Biochemist: The target is a Streptomyces DUF5071 domain-containing protein: MPDPTPAARSLSQAIDGGDSRQVNETTREFVEKLTFATADEILAMLEDVLTEDWMALPPWARNLAYRLACLQRPDDPQLLREAASDLLSFGPDWDTFAEDLKRRAAKLE

The starting nanobody, numbered sequentially, is: QLQLVESGGGLVQAGGSMRLSCAASRNSGIAYMGWHRQAPGKQRELVAKIFRDRTKYADSVKGRFTISRDNTKNTVYLQMNSLKVEDTAVYYCAAELYFDPLPYWGQGTQVTVSS

Computed backbone of the complex, before any changes:
């Protein structure tokens, strides 16, 4: 059962503890769990973790989670819009990718 | 290469106040900034973290400590009020970048609270 939520919390805790080996190890586990998780499991993890603490996951981890969910459900306009909204939270460097996601969502609606 | 330099630590009596500063060598690529602390024989723990208008605090410091950030000076501050002996630790500045999975750390500054 590839529930990514415990791995996301372990990554967050490792970052807070400042141990580079632990960050590397929990990063690998987090990526592995995401890779085998369904889009629903990824989205449930994002909701649980980020509602509890919006800064629990670094931006790269949030981006990877949404990208993997979108790969599994490329024809889900609501998901594409949610992923775009998250990218826009981090400023204009991501606007090109967010615009692409929004265009893909519009074509499906 | 991003460098973080802490300042402002030292000795203070319980009930007192102290302000820590952390200067970053540049602001580009930094998302979250924060403070962690490590008491002797204990694991490092998060104290406070800030991104734009969002902040979070460890339960043990809520209401006593305030984190703030001045992006024009690439500096994050920790205002520590009502200090307790239990706050004695080395305090580390941290930065989490947009693209790098490992946080950057300062060298630490000692805070000692005497009774």
């Amino acid at each position: 059962m590839p529930d990514p939520t415990p791995a996301a919390r372990s990554l967050s805790q490792a970052i807070d503890g400042g141990d580079s080996r632990q960050v590397n190890e929990t990063t690998r586990e987090f990526v592995e769990k995401l890779t085998f998780a369904t889009a629903d499991e990824i989205l449930a993890m994002l909701e649980d973790v980020l509602t509890e603490d919006w800064m629990a996951l670094p931006p790269w981890a949030r981006n990877l989670a949404y990208r993997l969910a979108c790969l599994q459900r490329p024809d889900d306009p609501q998901l594409l819009r949610e992923a775009a909204s998250d990218l826009l939270s981090f400023g204009p460097d991501w606007d090109t990718f967010a615009e692409d996601l929004k265009r893909r969502a519009a074509k499906l609606e | 290469q991003l460098q973080l330099v802490e300042s402002g630590g030292g000795l203070v009596q319980a009930g007192g106040s102290m302000r820590l500063s952390c200067a970053a060598s540049r602001n580009s690529g930094i998302a979250y900034m924060g403070w962690h602390r490590q008491a002797p024989g204990k694991q490092r723990e998060l104290v406070a973290k800030i991104f734009r208008d969002r902040t979070k605090y460890a339960d043990s410091v809520k209401g006593r400590f305030t984190i703030s950030r001045d992006n024009t000076k690439n500096t994050v501050y920790l205002q520590m009020n009502s200090l307790k002996v239990e706050d004695t630790a080395v305090y580390y500045c941290a930065a989490e970048l947009y693209f790098d999975p490992l946080p950057y750390w300062g060298q630490g500054t000692q805070v000692t609270v005497s009774s």

Structural biologist: All structures and binding outcomes here are computed predictions, not measurements.

Biochemist: The first trial combines K49L and R52W in CDR2. Lys49 forms a salt bridge with target Asp16 and touches Met55, while Arg52 hydrogen-bonds to the target's Ser89 backbone. Does binding improve or worsen?

Structural biologist: Predicted binding worsens greatly. No reliable pose emerges, so the lost polar contacts are only a possible cause.

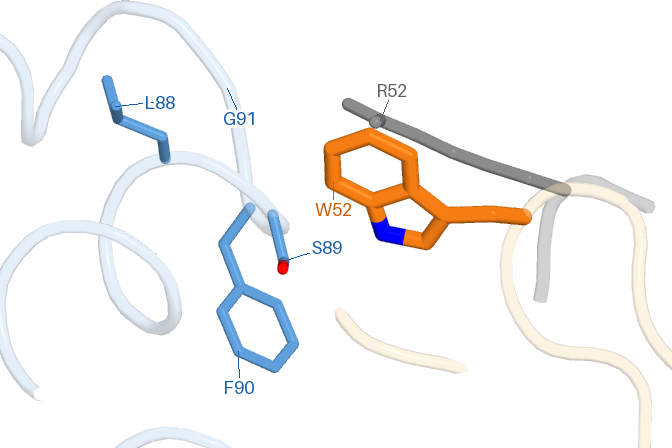
R52W overlaid on the earlier pose near target Ser89 and Phe90, with the old side chain gray, the new orange and the target blue. These views use one predicted model apiece and draw its polar contacts as dashes; the description keeps to bonds found in a majority of the models.

Biochemist: Binder Phe51 lies against target Trp54 and Phe90. Tyr98, in CDR3, touches target Pro59 and Phe90, bonding to the latter's backbone. Is F51R with Y98A a downgrade?

Structural biologist: Yes, a predicted downgrade. Arg51 hydrogen-bonds to target Ser89 but approaches Arg62, Ala98 leaves target Pro59 and Phe90, and binder Tyr32 loses contacts. Charge repulsion and the missing rings may both contribute.

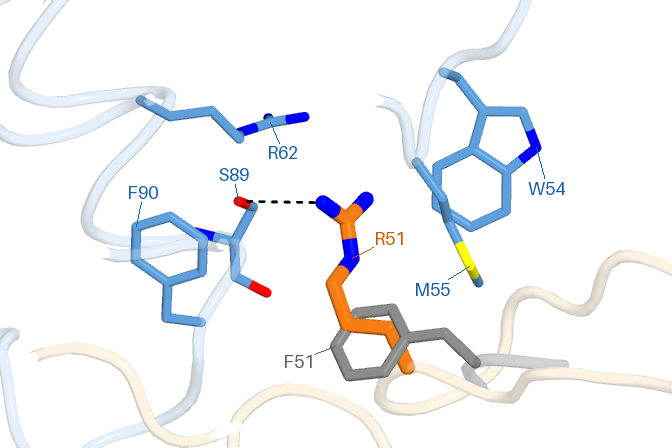
F51R near target Trp54, Arg62 and Ser89.

Biochemist: Do K49F, F51Y and L97V hurt? Lys49 and Phe51 have the same partners as before, and CDR3's Leu97 grazes target Pro59.

Structural biologist: Yes, they hurt predicted binding badly, leaving no trustworthy pose. Losing the Lys49 salt bridge is again a suspect.

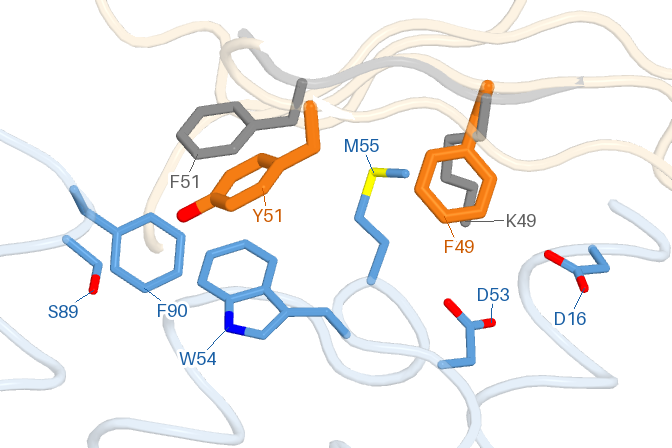
F51Y and K49F overlaid on the earlier pose near target Asp16, Trp54 and Phe90.

Biochemist: Asp100 in CDR3 hardly reaches target Trp60. Does D100F lose affinity?

Structural biologist: No, predicted affinity is preserved, and the working design stays. Phe100 is just as peripheral, apparently finding little to bury itself against.

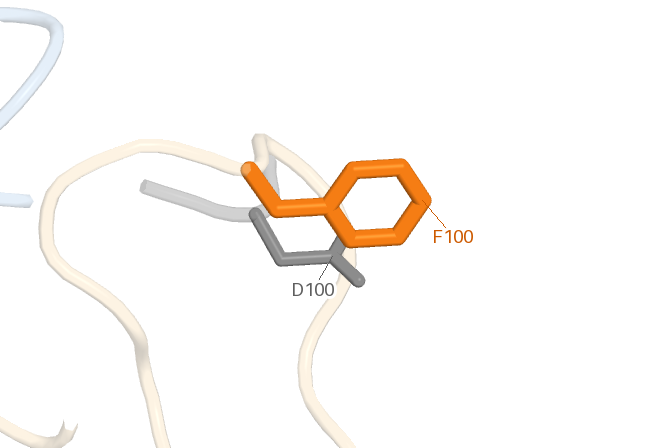
D100F, with no target residue close enough to draw.

Biochemist: Where does Y98W land, replacing the tyrosine against target Pro59 and Phe90?

Structural biologist: On par in the predictions, so Tyr98 stays. Tryptophan adds contact with target Trp94 and a backbone bond with Trp60 but loses the bond to Phe90, perhaps an even trade.

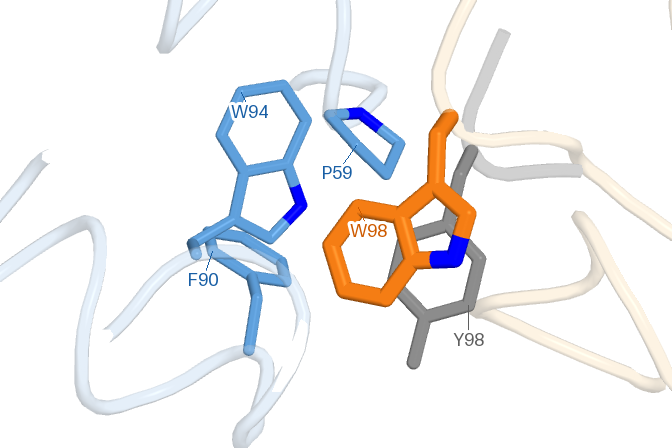
Y98W beside target Pro59, Phe90 and Trp94.

Biochemist: CDR2's Arg54 rests on target Trp54. If built, would R54W beat the working design?

Structural biologist: Probably not; they are predicted to be even, so Arg54 stays. The new ring also reaches target Met55, without evident benefit.

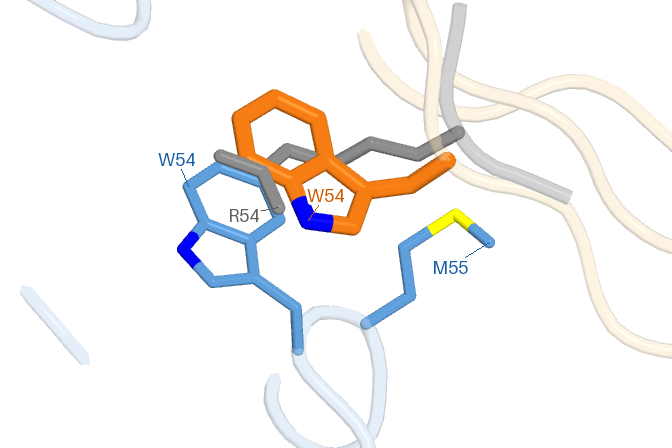
R54W beside target Trp54 and Met55.

Biochemist: Does Y98H improve or worsen binding, given the tyrosine's contacts with target Pro59 and Phe90?

Structural biologist: It improves predicted binding and enters the working design. His98 keeps contact with target Phe90, hydrogen-bonds to Asp93 and makes a backbone bond with Trp60. Alanine and tryptophan make that backbone bond too, so the advantage plausibly comes from a compact ring that both packs and finds a polar partner.

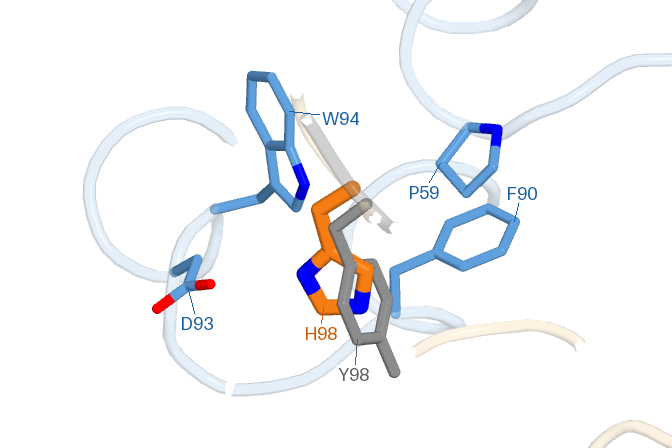
Y98H near target Phe90, Asp93 and Trp94.

Biochemist: Binder Thr55 grazes target Met55. In CDR3, Pro101 rests on target Trp60, and Leu102 on target Ser20 and Val23. Are T55Y, P101D and L102I a step down?

Structural biologist: Yes, a predicted step down. Tyr55 stays marginal, Asp101 still meets target Trp60, and Ile102 only brushes target Asn24. Lost leucine packing or a charge against the tryptophan could be responsible.

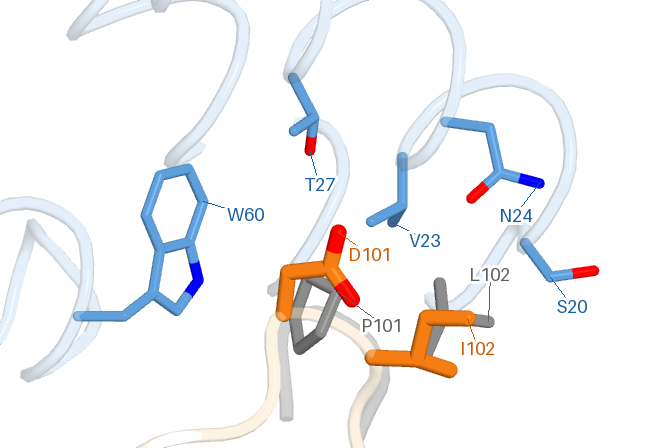
P101D and L102I near target Ser20, Val23 and Trp60.

Biochemist: Do R54Y and D100Y hurt, replacing the arginine on target Trp54 and the aspartate skirting target Trp60?

Structural biologist: No, computed binding is essentially unchanged, and the pair is set aside. Tyr54 adds contact with target Met55, as tryptophan does, while Tyr100 remains at the fringe.

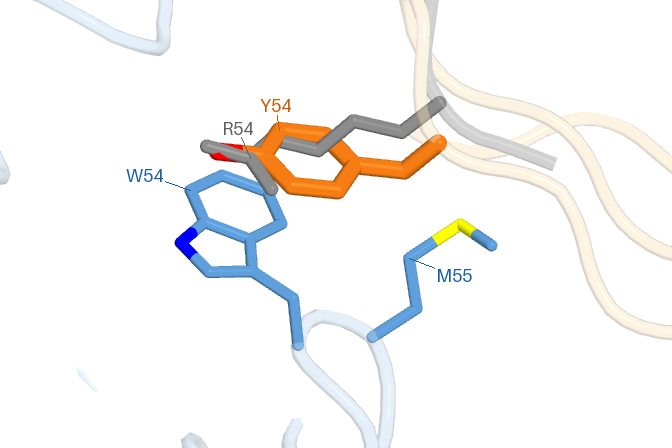
R54Y beside target Trp54 and Met55.

Biochemist: Next come Y32I, R54W and L97T. CDR1's Tyr32 contacts target Met55, Leu57, Pro58, Pro59 and Phe90, and bonds to the Leu57 backbone. Arg54 meets target Trp54, and Leu97 grazes target Pro59. Is affinity lost?

Structural biologist: Yes, the predicted loss is large. Ile32 retains only target Met55, while the other two positions keep their contacts. Since R54W alone is neutral, the tyrosine's lost packing and hydrogen bond look the likeliest cause, though L97T may contribute.

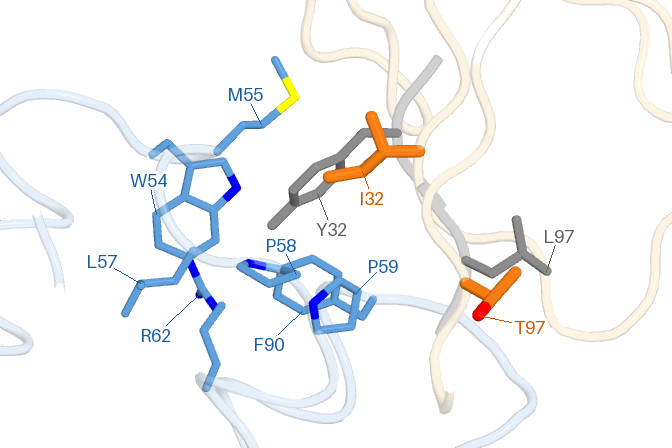
Y32I and L97T near target Met55, Leu57 and Pro59.

Biochemist: Where does F51H with R54Y land? Phe51 now touches target Trp54, Met55, Ser89 and Phe90, and Arg54 still meets target Trp54.

Structural biologist: Above the working design in the predictions, so both carry forward. His51 stays against target Trp54 and Phe90 and bonds to the Ser89 backbone, while Tyr54 covers target Trp54 and Met55. The earlier neutral pair containing R54Y points toward the histidine's bond, without isolating it.

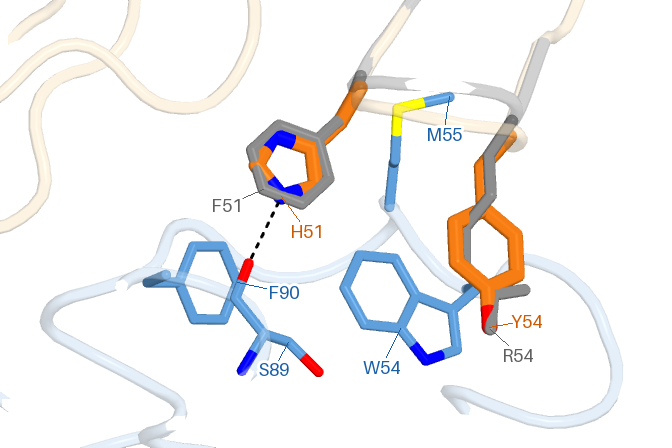
F51H and R54Y near target Trp54, Met55, Ser89 and Phe90.

Biochemist: CDR1's Ala31 touches target Pro59 and Phe90. In CDR3, Asp100 skims target Trp60, and Pro103 target Ile15. Would A31G, D100S and P103I beat the working design?

Structural biologist: Most likely yes, by prediction, and all three are adopted. Ile103 settles against target Ile15, while Gly31 and Ser100 make little contact. Backbone bonds to the target also rearrange. The added hydrophobic packing may help, but the credit belongs to the set.

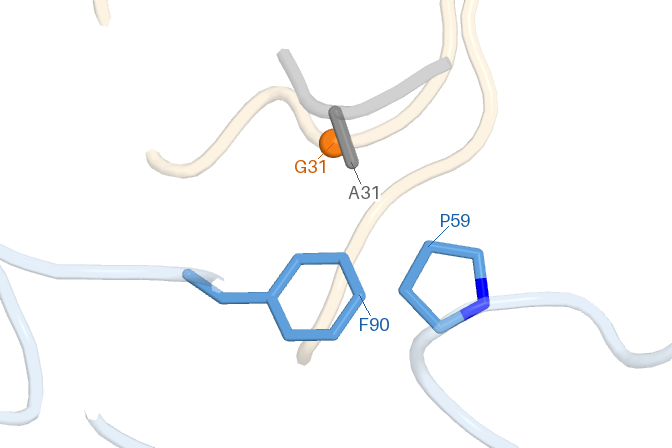
A31G beside target Pro59 and Phe90.

Biochemist: Do K49V and Y54W improve or worsen binding? Lys49 pairs with target Asp16, and Tyr54 lies on target Trp54 and Met55.

Structural biologist: They worsen modelled binding sharply. The pose shifts, Val49 keeps only target Met55, and the new tryptophan moves to target Pro59 and Phe90. Tryptophan is tolerated here in an earlier trial, which suggests the salt bridge holds the binder in register.

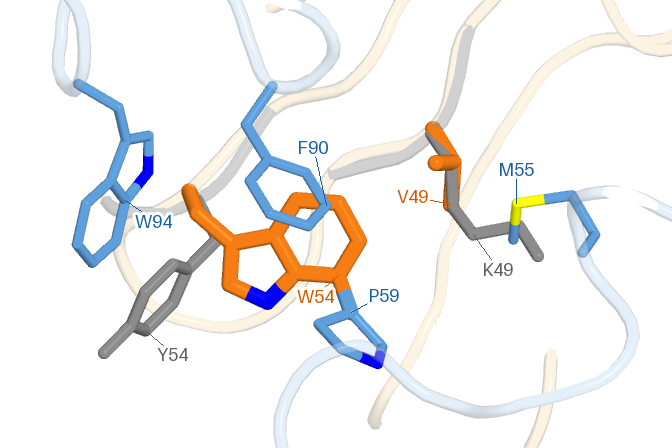
Y54W and K49V near target Met55, Pro59 and Phe90, with the old binder overlaid on the new pose.

Biochemist: Is Y54T a downgrade, taking that ring off target Trp54 and Met55?

Structural biologist: No, a predicted lateral move, and Tyr54 stays. Threonine touches only target Met55, so the ring seems dispensable.

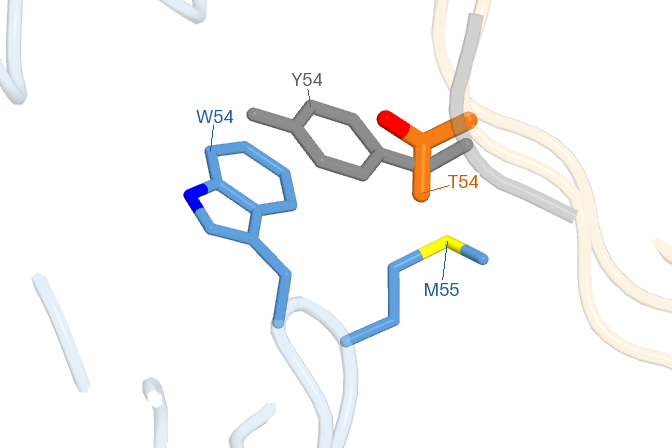
Y54T beside target Trp54 and Met55.

Biochemist: Do Y32E, S100D and P101G hurt? Tyr32 nestles between the target's Met55–Pro59 stretch and Phe90. Ser100 grazes target Trp60, and Pro101 leans on it.

Structural biologist: Yes, predicted binding suffers severely, with no dependable pose to inspect. Glutamate probably suits that largely nonpolar site poorly, and glycine may loosen CDR3.

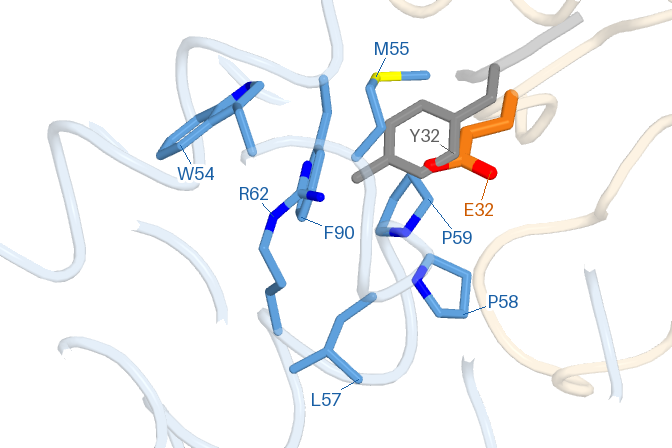
Y32E with target Met55, Leu57, Pro59 and Phe90.

Biochemist: Do H51Y and H98Y lose affinity? His51 touches target Trp54 and Phe90 and bonds to Ser89. His98 now contacts target Pro59, Asn63 and Phe90 and hydrogen-bonds to Trp94.

Structural biologist: Yes, much predicted affinity is lost. Tyr51 keeps the histidine's contacts, but Tyr98 loses target Asn63 and the bond to Trp94. Larger rings may fit less well, though the contacts don't fully explain so large a drop.

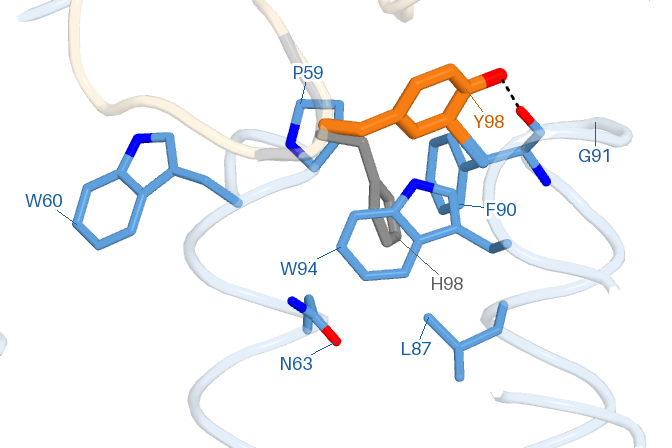
H98Y near target Asn63, Phe90 and Trp94.

Biochemist: Which design is best overall?

Structural biologist: The one carrying A31G, F51H, R54Y, Y98H, D100S and P103I. It has a confidently modelled interface and is predicted to bind far better than the start: QLQLVESGGGLVQAGGSMRLSCAASRNSGIGYMGWHRQAPGKQRELVAKIHRDYTKYADSVKGRFTISRDNTKNTVYLQMNSLKVEDTAVYYCAAELHFSPLIYWGQGTQVTVSS

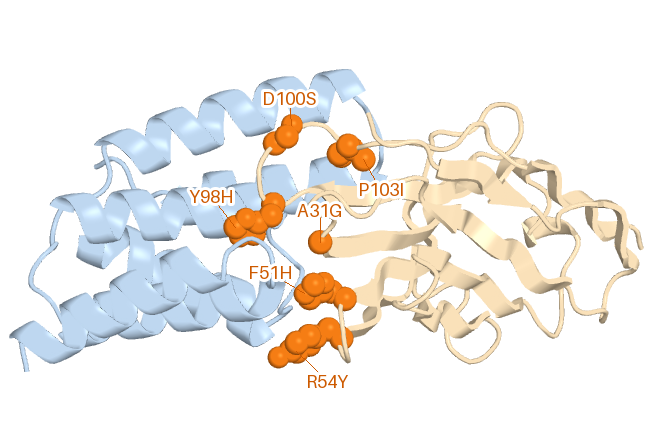
The final complex, with the target pale blue, the binder pale orange and the substituted side chains as orange spheres.

Biochemist: What does this target want from a binder?

Structural biologist: The predictions favor binder Tyr32 filling the site around target Pro59 and bonding to the Leu57 backbone, and binder Lys49 pairing with target Asp16. At binder positions 51 and 98 they favor histidines, small rings that pack around target Phe90 while hydrogen-bonding nearby. Nonpolar CDR3 contacts also appear useful, with Pro101 on target Trp60 and Ile103 on target Ile15. Binder positions 54 and 100 tolerate variety.

The warnings all come from combined substitutions, so they are less certain individually. The predictions disfavor replacing Tyr32 or Lys49, putting positive charge near target Arg62, disturbing Pro101 along with its neighbors, and enlarging both histidines to tyrosine.